Minibinder design against a DUF2383 domain-containing protein

The surface covered by the binder was a mostly helical patch of a DUF2383 domain-containing protein, where methionine and isoleucine side chains lay beside a few charged ones. The binder was a 64-residue helical minibinder. Nothing here was measured in an experiment: all structures and outcomes are computational predictions.

Target sequence, possibly one domain of the protein: MSNNLETIESLNELLKGEYMAIESFNNFISRVEDENVKDCFQDVQKQHRESISTLASYIQDIGGQPHENIGIKGTMGEIMINIDLGSKANDNEVIKKAIEGETKGINMAEKVLRGKLDDKSRDLSGEILQSHRKSIKKLKNLI

Starting binder: SEEEEEEEEEFNEELFEALMELLESIDEREDEGEEISDSEVLDSMIDVYDSVRERQRRRRRRRQ

The predicted pose of the binder on its target:
């Protein structure tokens, strides 16, 4: 159990990213006007909720405590997103910001995958990476 | 007013840049192995906000 400490820390970083995605998509959904964009954002957000459930369960299975919030750096990131978008961002600007967020998720998952992981943790991190790639494809089709 | 909107946009741009610099600094320190507490990050964010707001106040006083 204590031997999994570094793995638990890495998976919790991914988990915090998924929580940040949820909060970001709440914000994005509230801003966009096109119903097709809103529907896509809600679909992507649902995938992030599924990722949270999977990550949290696995962290518990290996004896860890899953984080339940985005943390203070995540909060700073959300503030910066709101400043960057302002009050008048159009749908395309919001979509581009969502793609940037998913790209950051890919970068984090790739960083985790470059570390030492057991086979199950590596498979899970790979699934998270692929989920972000699928989300980006859906988001790019909206432009 | 148009003048008030321009001042707010200037503040927002300065705040964004300052927060970006703070985040980059934190990431560099963590990459080098430093552990930085949530309390320290929050204090730094507050310091950044106060600094940017004080610069705005000084600009307003000079224009008067």
């Amino acid at each position: 159990m204590s031997n999994n400490l570094e793995t638990i820390e890495s998976l919790n970083e991914l988990l915090k990213g998924e929580y940040m995605a949820i909060e970001s998509f709440n914000n994005f959904i509230s801003r966009v006007e096109d119903e097709n964009v809103k529907d896509c954002f809600q679909d992507v957000q649902k995938q992030h909720r599924e990722s949270i459930s999977t990550l949290a369960s696995y962290i518990q299975d290996i004896g860890g405590q899953p984080h339940e919030n985005i943390g203070i750096k995540g909060t700073m990131g959300e503030i910066m997103i709101n400043i960057d978008l302002g009050s008048k961002a159009n749908d395309n600007e919001v979509i581009k910001k969502a793609i940037e967020g998913e790209t950051k998720g890919i970068n984090m998952a790739e960083k985790v995958l470059r570390g030492k992981l057991d086979d199950k943790s590596r498979d899970l991190s790979g699934e998270i990476l692929q989920s972000h790639r699928k989300s980006i494809k859906k988001l790019k089709n909206l432009i | 007013s148009e003048e008030e909107e321009e001042e707010e946009e200037e503040f927002n741009e300065e705040l964004f840049e300052a927060l970006m610099e703070l985040l980059e600094s934190i990431d560099e320190r963590e990459d080098e192995g430093e552990e930085i507490s949530d309390s320290e990050v929050l204090d730094s964010m507050i310091d950044v906000y106060d600094s940017v707001r004080e610069r705005q106040r000084r600009r307003r006083r000079r224009r008067q």

Each trial edited the best design so far, called the template. Residues belong to the binder unless marked as the target's.

Trial 1 made M20S/D38E, in the first and second helix respectively. The starting design had no reliable placement on the target, so the old contacts were unknown. The pair gave a predicted gain and became the template. E38 lay against target I72, while S20 only grazed target M80. Glutamate's extra reach or serine's small size may have helped the helices settle.

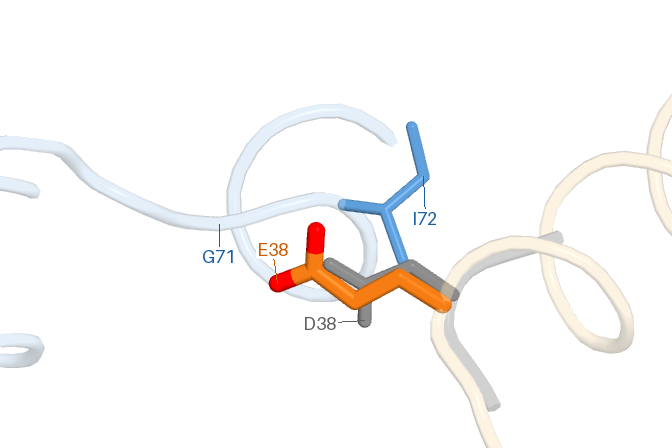
D38E near target G71 and I72, with the old side chain in gray, the new one in orange and target residues in blue. Dashes in these pictures mark polar contacts in a single prediction; a bond that most other predictions lack is treated as absent in the text.

Trial 2 tried E6L/L23F. E6 had no lasting contact, and L23 rested against target K73. The variant was inferior by the score and could not be placed with confidence. A rigid ring may have fitted poorly where leucine met the lysine's hydrocarbon stem.

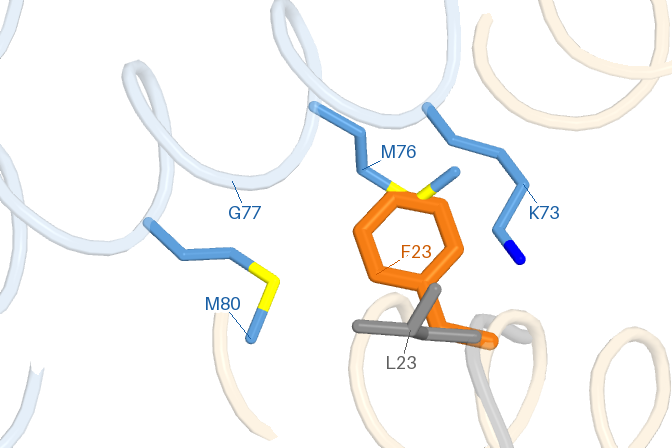
L23F overlaid on the template's pose, with target K73, M76, G77 and M80.

Trial 3, S20W/L22Y, replaced the serine at the edge of target M80 and a leucine touching target M76. The predicted loss was large, and no dependable binding arrangement remained. Two bulky aromatics may have held the first helix away from the methionines.

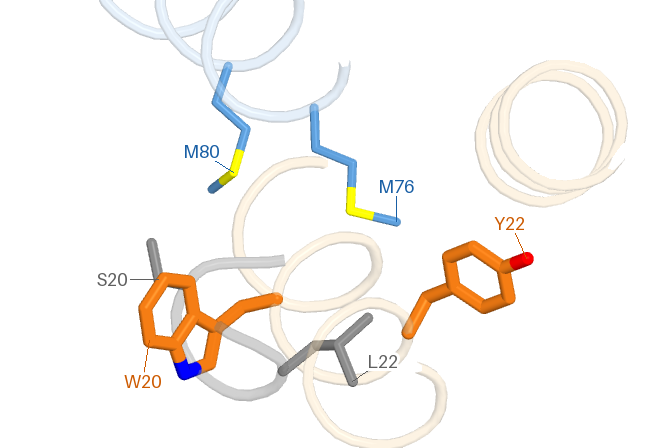
S20W/L22Y beside target M76 and M80.

In trial 4, L19Y/E30L changed a leucine lying across target M76 and M80 and a glutamate that formed a salt bridge with target K73. The result was a predicted loss, with the binder's position uncertain. Removing the charge pair or bringing a hydroxyl into a nonpolar contact could each account for it.

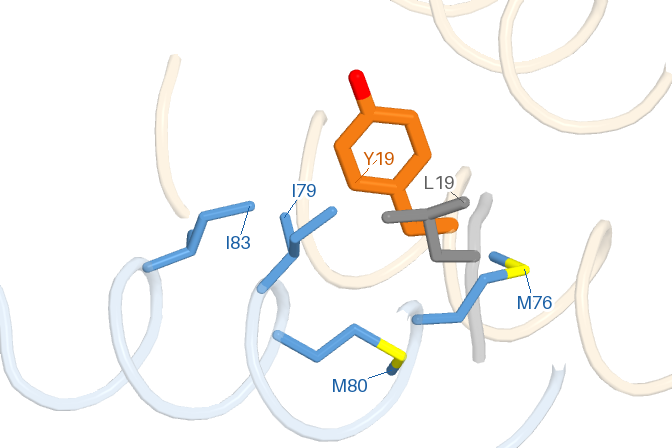
L19Y with target M76, I79, M80 and I83.

Trial 5 combined I26D/E38M, at residues that had leaned on target K73 and I72, respectively. By the score it was far inferior, and its pose was unresolved. Although aspartate can pair with lysine, it probably could not replace isoleucine's nonpolar packing, and losing E38 may have added to the cost.

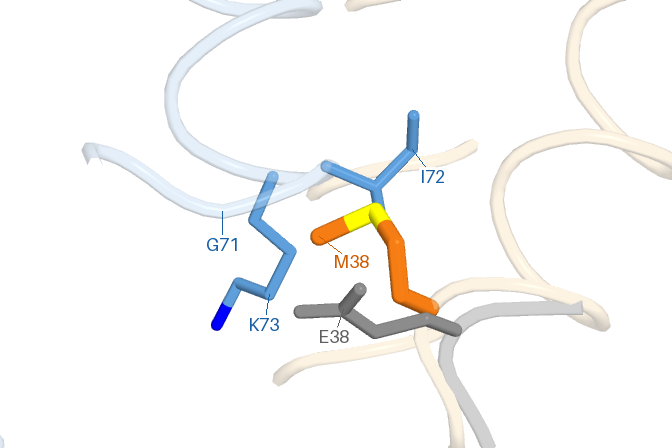
E38M overlaid on the template's pose, with target G71, I72 and K73.

Trial 6, S20T/E38R, revisited the light touch on target M80 and the contact with target I72. A large predicted loss followed, without a trustworthy model of the complex. The charge reversal at 38 was the more drastic change, though threonine's branching also suits helices poorly.

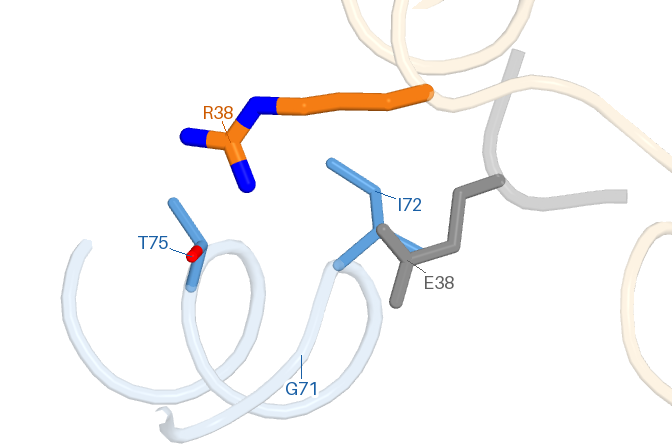
E38R near target G71, I72 and T75.

Trial 7 made L22Y/L42I. L22 had met target M76, and L42, in the second helix, had met target I72. This variant was far inferior by the score and had no settled placement. A second loss involving Y22 suggested limited room there, but neither trial tested it alone.

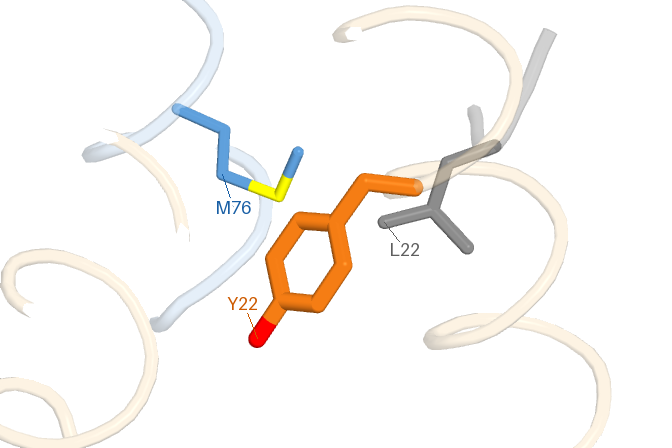
L22Y next to target M76.

Trial 8, N12I/L42N, made the contact with target I83 nonpolar and one with target I72 polar. It brought a large predicted loss and left the binding geometry in doubt. Asparagine was probably a poor partner for target I72, while the effect of I12 could not be separated.

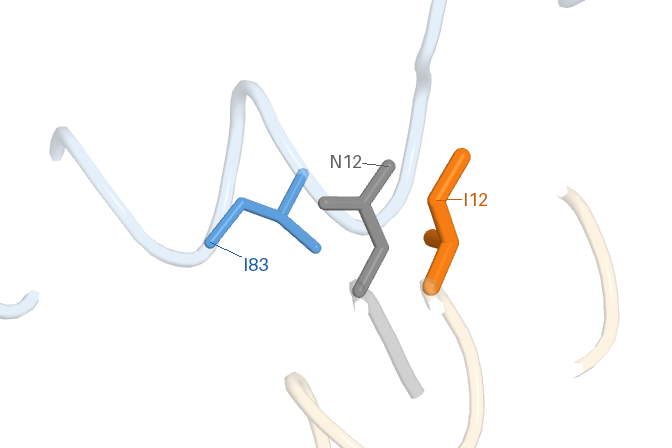
N12I next to target I83.

Trial 9 introduced E30R/D31E/M45F. E30 and D31 had formed salt bridges with target K73 and K111, respectively, and M45 had spanned target I72 and M76. The design proved far inferior by the score, and its contacts could not be assigned. Repulsion between R30 and target K73 was one plausible cause, and crowding by F45 another.

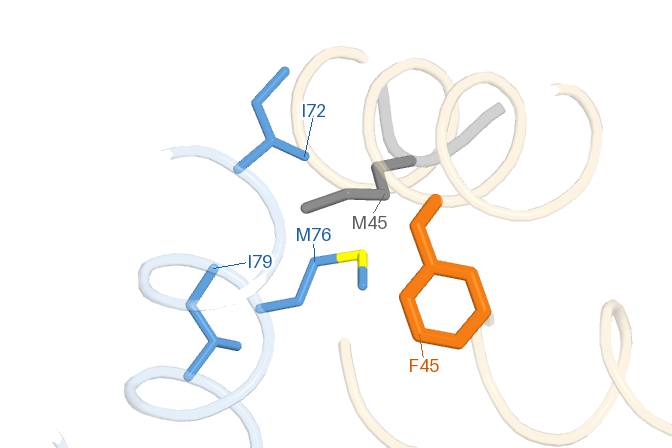
M45F with target I72, M76 and I79.

Trial 10 applied N12F/S20W/L42M at positions facing target I83, M80 and I72, in that order. The predicted loss was large, with no convincing pose. As in trial 3, tryptophan may have been too big for position 20, although the other edits could have contributed.

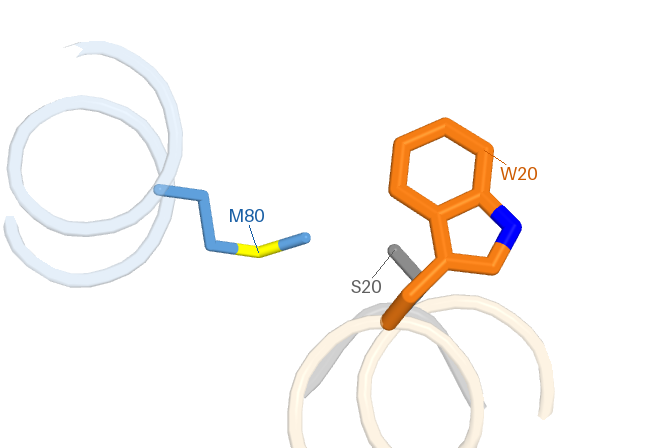
S20W beside target M80.

Trial 11 made N12L/F16Y, one turn apart on the first helix. N12 had touched target I83, and F16 had covered target M80, I83 and D84. The variant was superior by the score and became the template. Both new residues kept those partners, and E38 gained a hydrogen bond to the backbone of target I72. Leucine probably matched target I83 better than an amide did, and tyrosine's hydroxyl may have suited the polar edge near target D84.

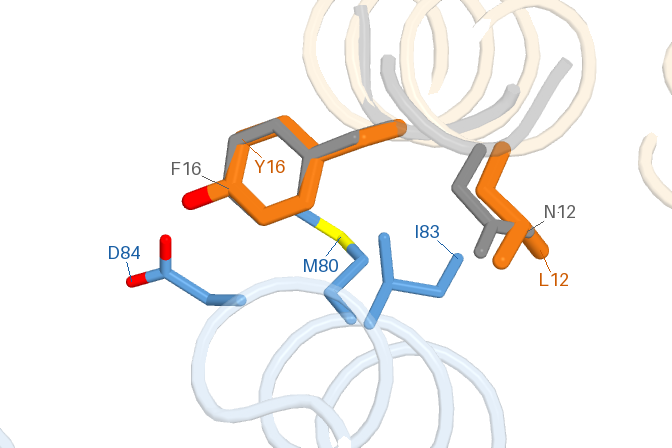
N12L/F16Y with target M80, I83 and D84.

Trial 12, E4A/V48A, changed one residue in each helix, neither in steady contact with the target. It yielded a predicted gain, and both edits were carried forward. The alanines also stayed off the target, but L19 now reached target I79 and M45 regained contact with target I72. Alanine favors helices, which may have helped, but contacts at the edited sites did not explain the result.

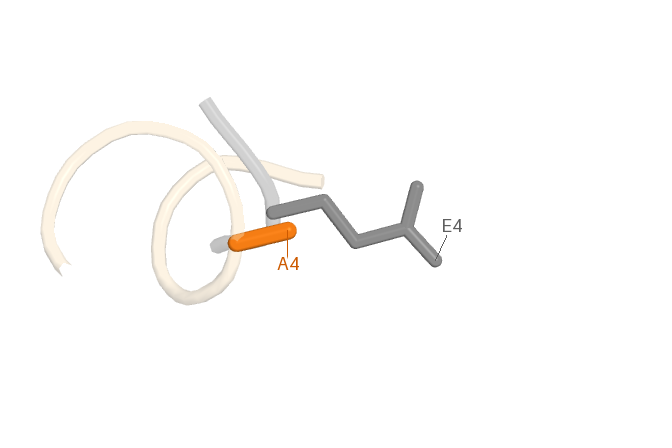
E4A, with no target residue close enough to be drawn.

Trial 13 tried L15F/L22V, where the leucines had sat against target I83 and M76, respectively. It was inferior by the score. F15 only brushed target I79 and I83, while V22 still met target M76. Elsewhere, Y16 lost target D84 and M45 lost target I72. Enlarging one side chain while shortening another may have shifted how the binder sat.

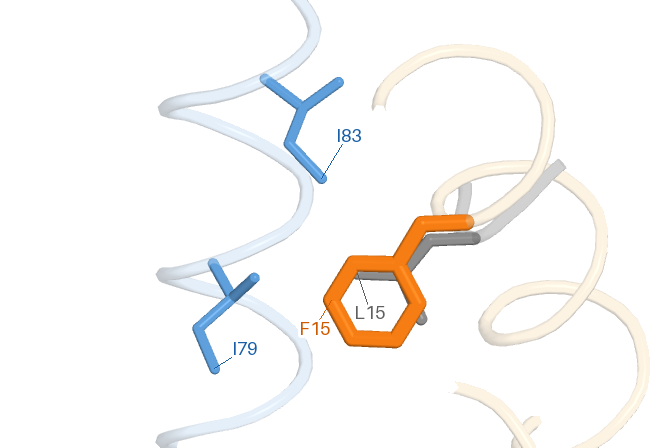
L15F near target I79 and I83.

Trial 14, E38L/L42A, altered two residues that lay against target I72, with E38 also hydrogen bonded to its backbone. The outcome was a large predicted loss, and the binder no longer had a clear position. A leucine side chain cannot make that bond and alanine offers little surface, so the second helix probably lost its hold.

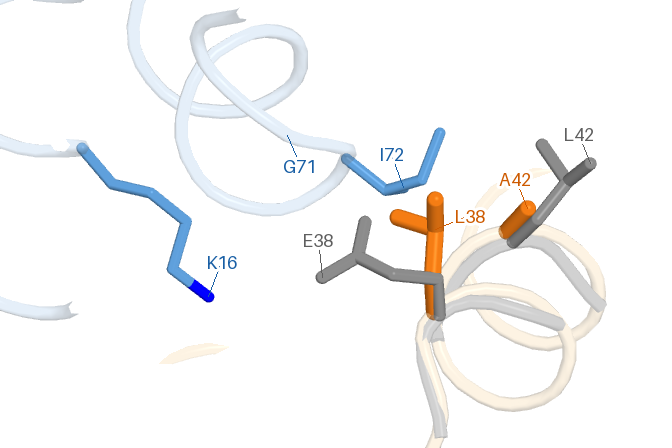
E38L/L42A overlaid on the template's pose, with target K16, G71 and I72.

In trial 15, L12F/E30D enlarged the residue on target I83 and shortened the one paired with target K73. By the score, this was far inferior. F12 still contacted target I83, but D30 hardly reached target K73 and the salt bridge was gone. The E38 hydrogen bond and the contact of L23 with target M80 also disappeared. Position 30 seemed to need length as well as charge, though F12 may have shared the blame.

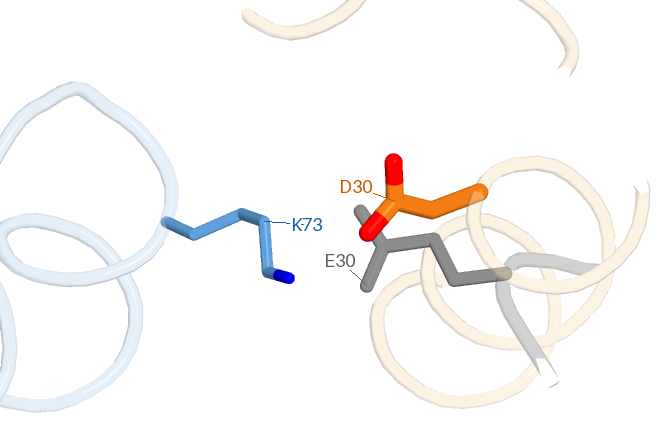
E30D beside target K73.

Trial 16 made L12A/D31S, at the leucine on target I83 and the aspartate paired with target K111. A large predicted loss resulted. A12 scarcely touched target I83, and S31 had no stable partner. L23 came away from target M76 and M80, and the E38 hydrogen bond was lost. Weakening both ends of the first helix's contact strip probably loosened the whole interface.

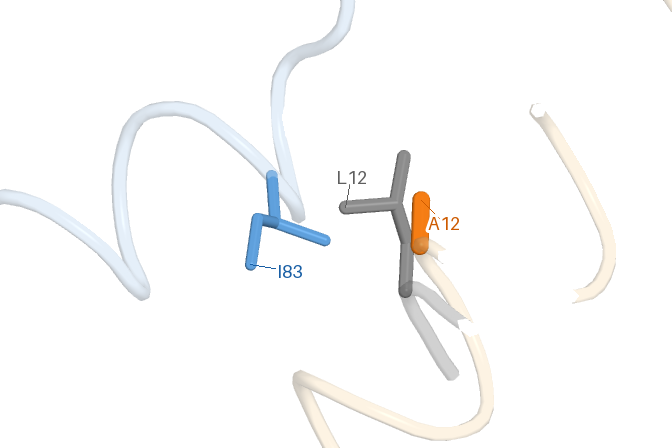
L12A beside target I83.

Trial 17 combined E8L/L19F/L42F. E8 had no regular contact, L19 had lain on target M76, I79 and M80, and L42 on target I72. The variant was superior by the score and became the template. L8 remained off the interface, and each phenylalanine kept its predecessor's partners. L23 lost target M80, and E38 stopped packing against target I72 but kept its hydrogen bond. The rings may have covered the nonpolar surface more fully, although no edit was isolated.

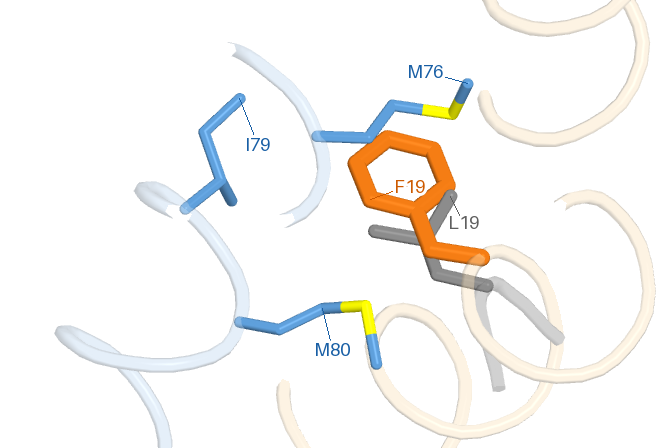
L19F with target M76, I79 and M80.

The design from trial 17 was the best overall, carrying E4A/E8L/N12L/F16Y/L19F/M20S/D38E/L42F/V48A. It was far superior to the start by the score, and its interface was predicted with confidence.

Final binder: SEEAEEELEEFLEELYEAFSELLESIDEREDEGEEISESEVFDSMIDAYDSVRERQRRRRRRRQ

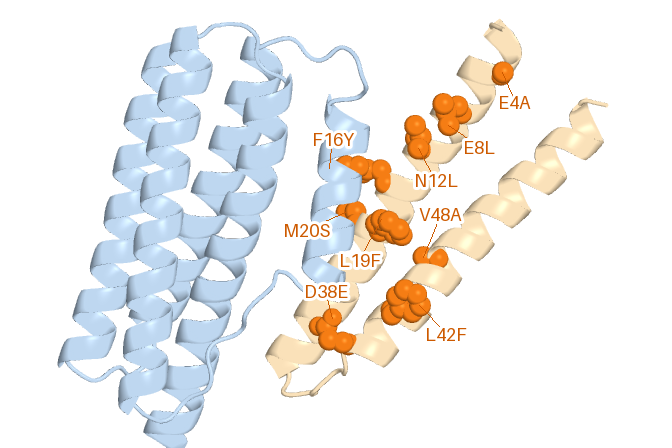
The whole final complex, with the target in pale blue, the binder in pale orange and side chains that differ from the start as orange spheres.

The predictions favored a largely nonpolar stripe along the first helix: L12 and L15 on target I83, Y16 across target M80, I83 and D84, F19 over target M76, I79 and M80, and L22 and L23 on target M76. They also favored surrounding target K73 with packing from L23 and I26 and salt bridges from D27 and E30, while D31 paired with target K111. On the second helix, the preferred arrangement gathered nonpolar V41, F42 and M45 around target I72, with E38 hydrogen bonded to its backbone.

Because edits always came in groups, the cautions are inferences. The predictions disfavored designs that removed, reversed or resized the acids at 30, 31 and 38, put a small or polar residue at 42, trimmed 12 to alanine, made 26 acidic, or enlarged S20. Aromatic rings appeared to depend on the site: phenylalanine at 19 and 42 accompanied a predicted gain, whereas tyrosine at 19 and rings at 12, 15, 20, 22, 23 and 45 appeared only in predicted losses.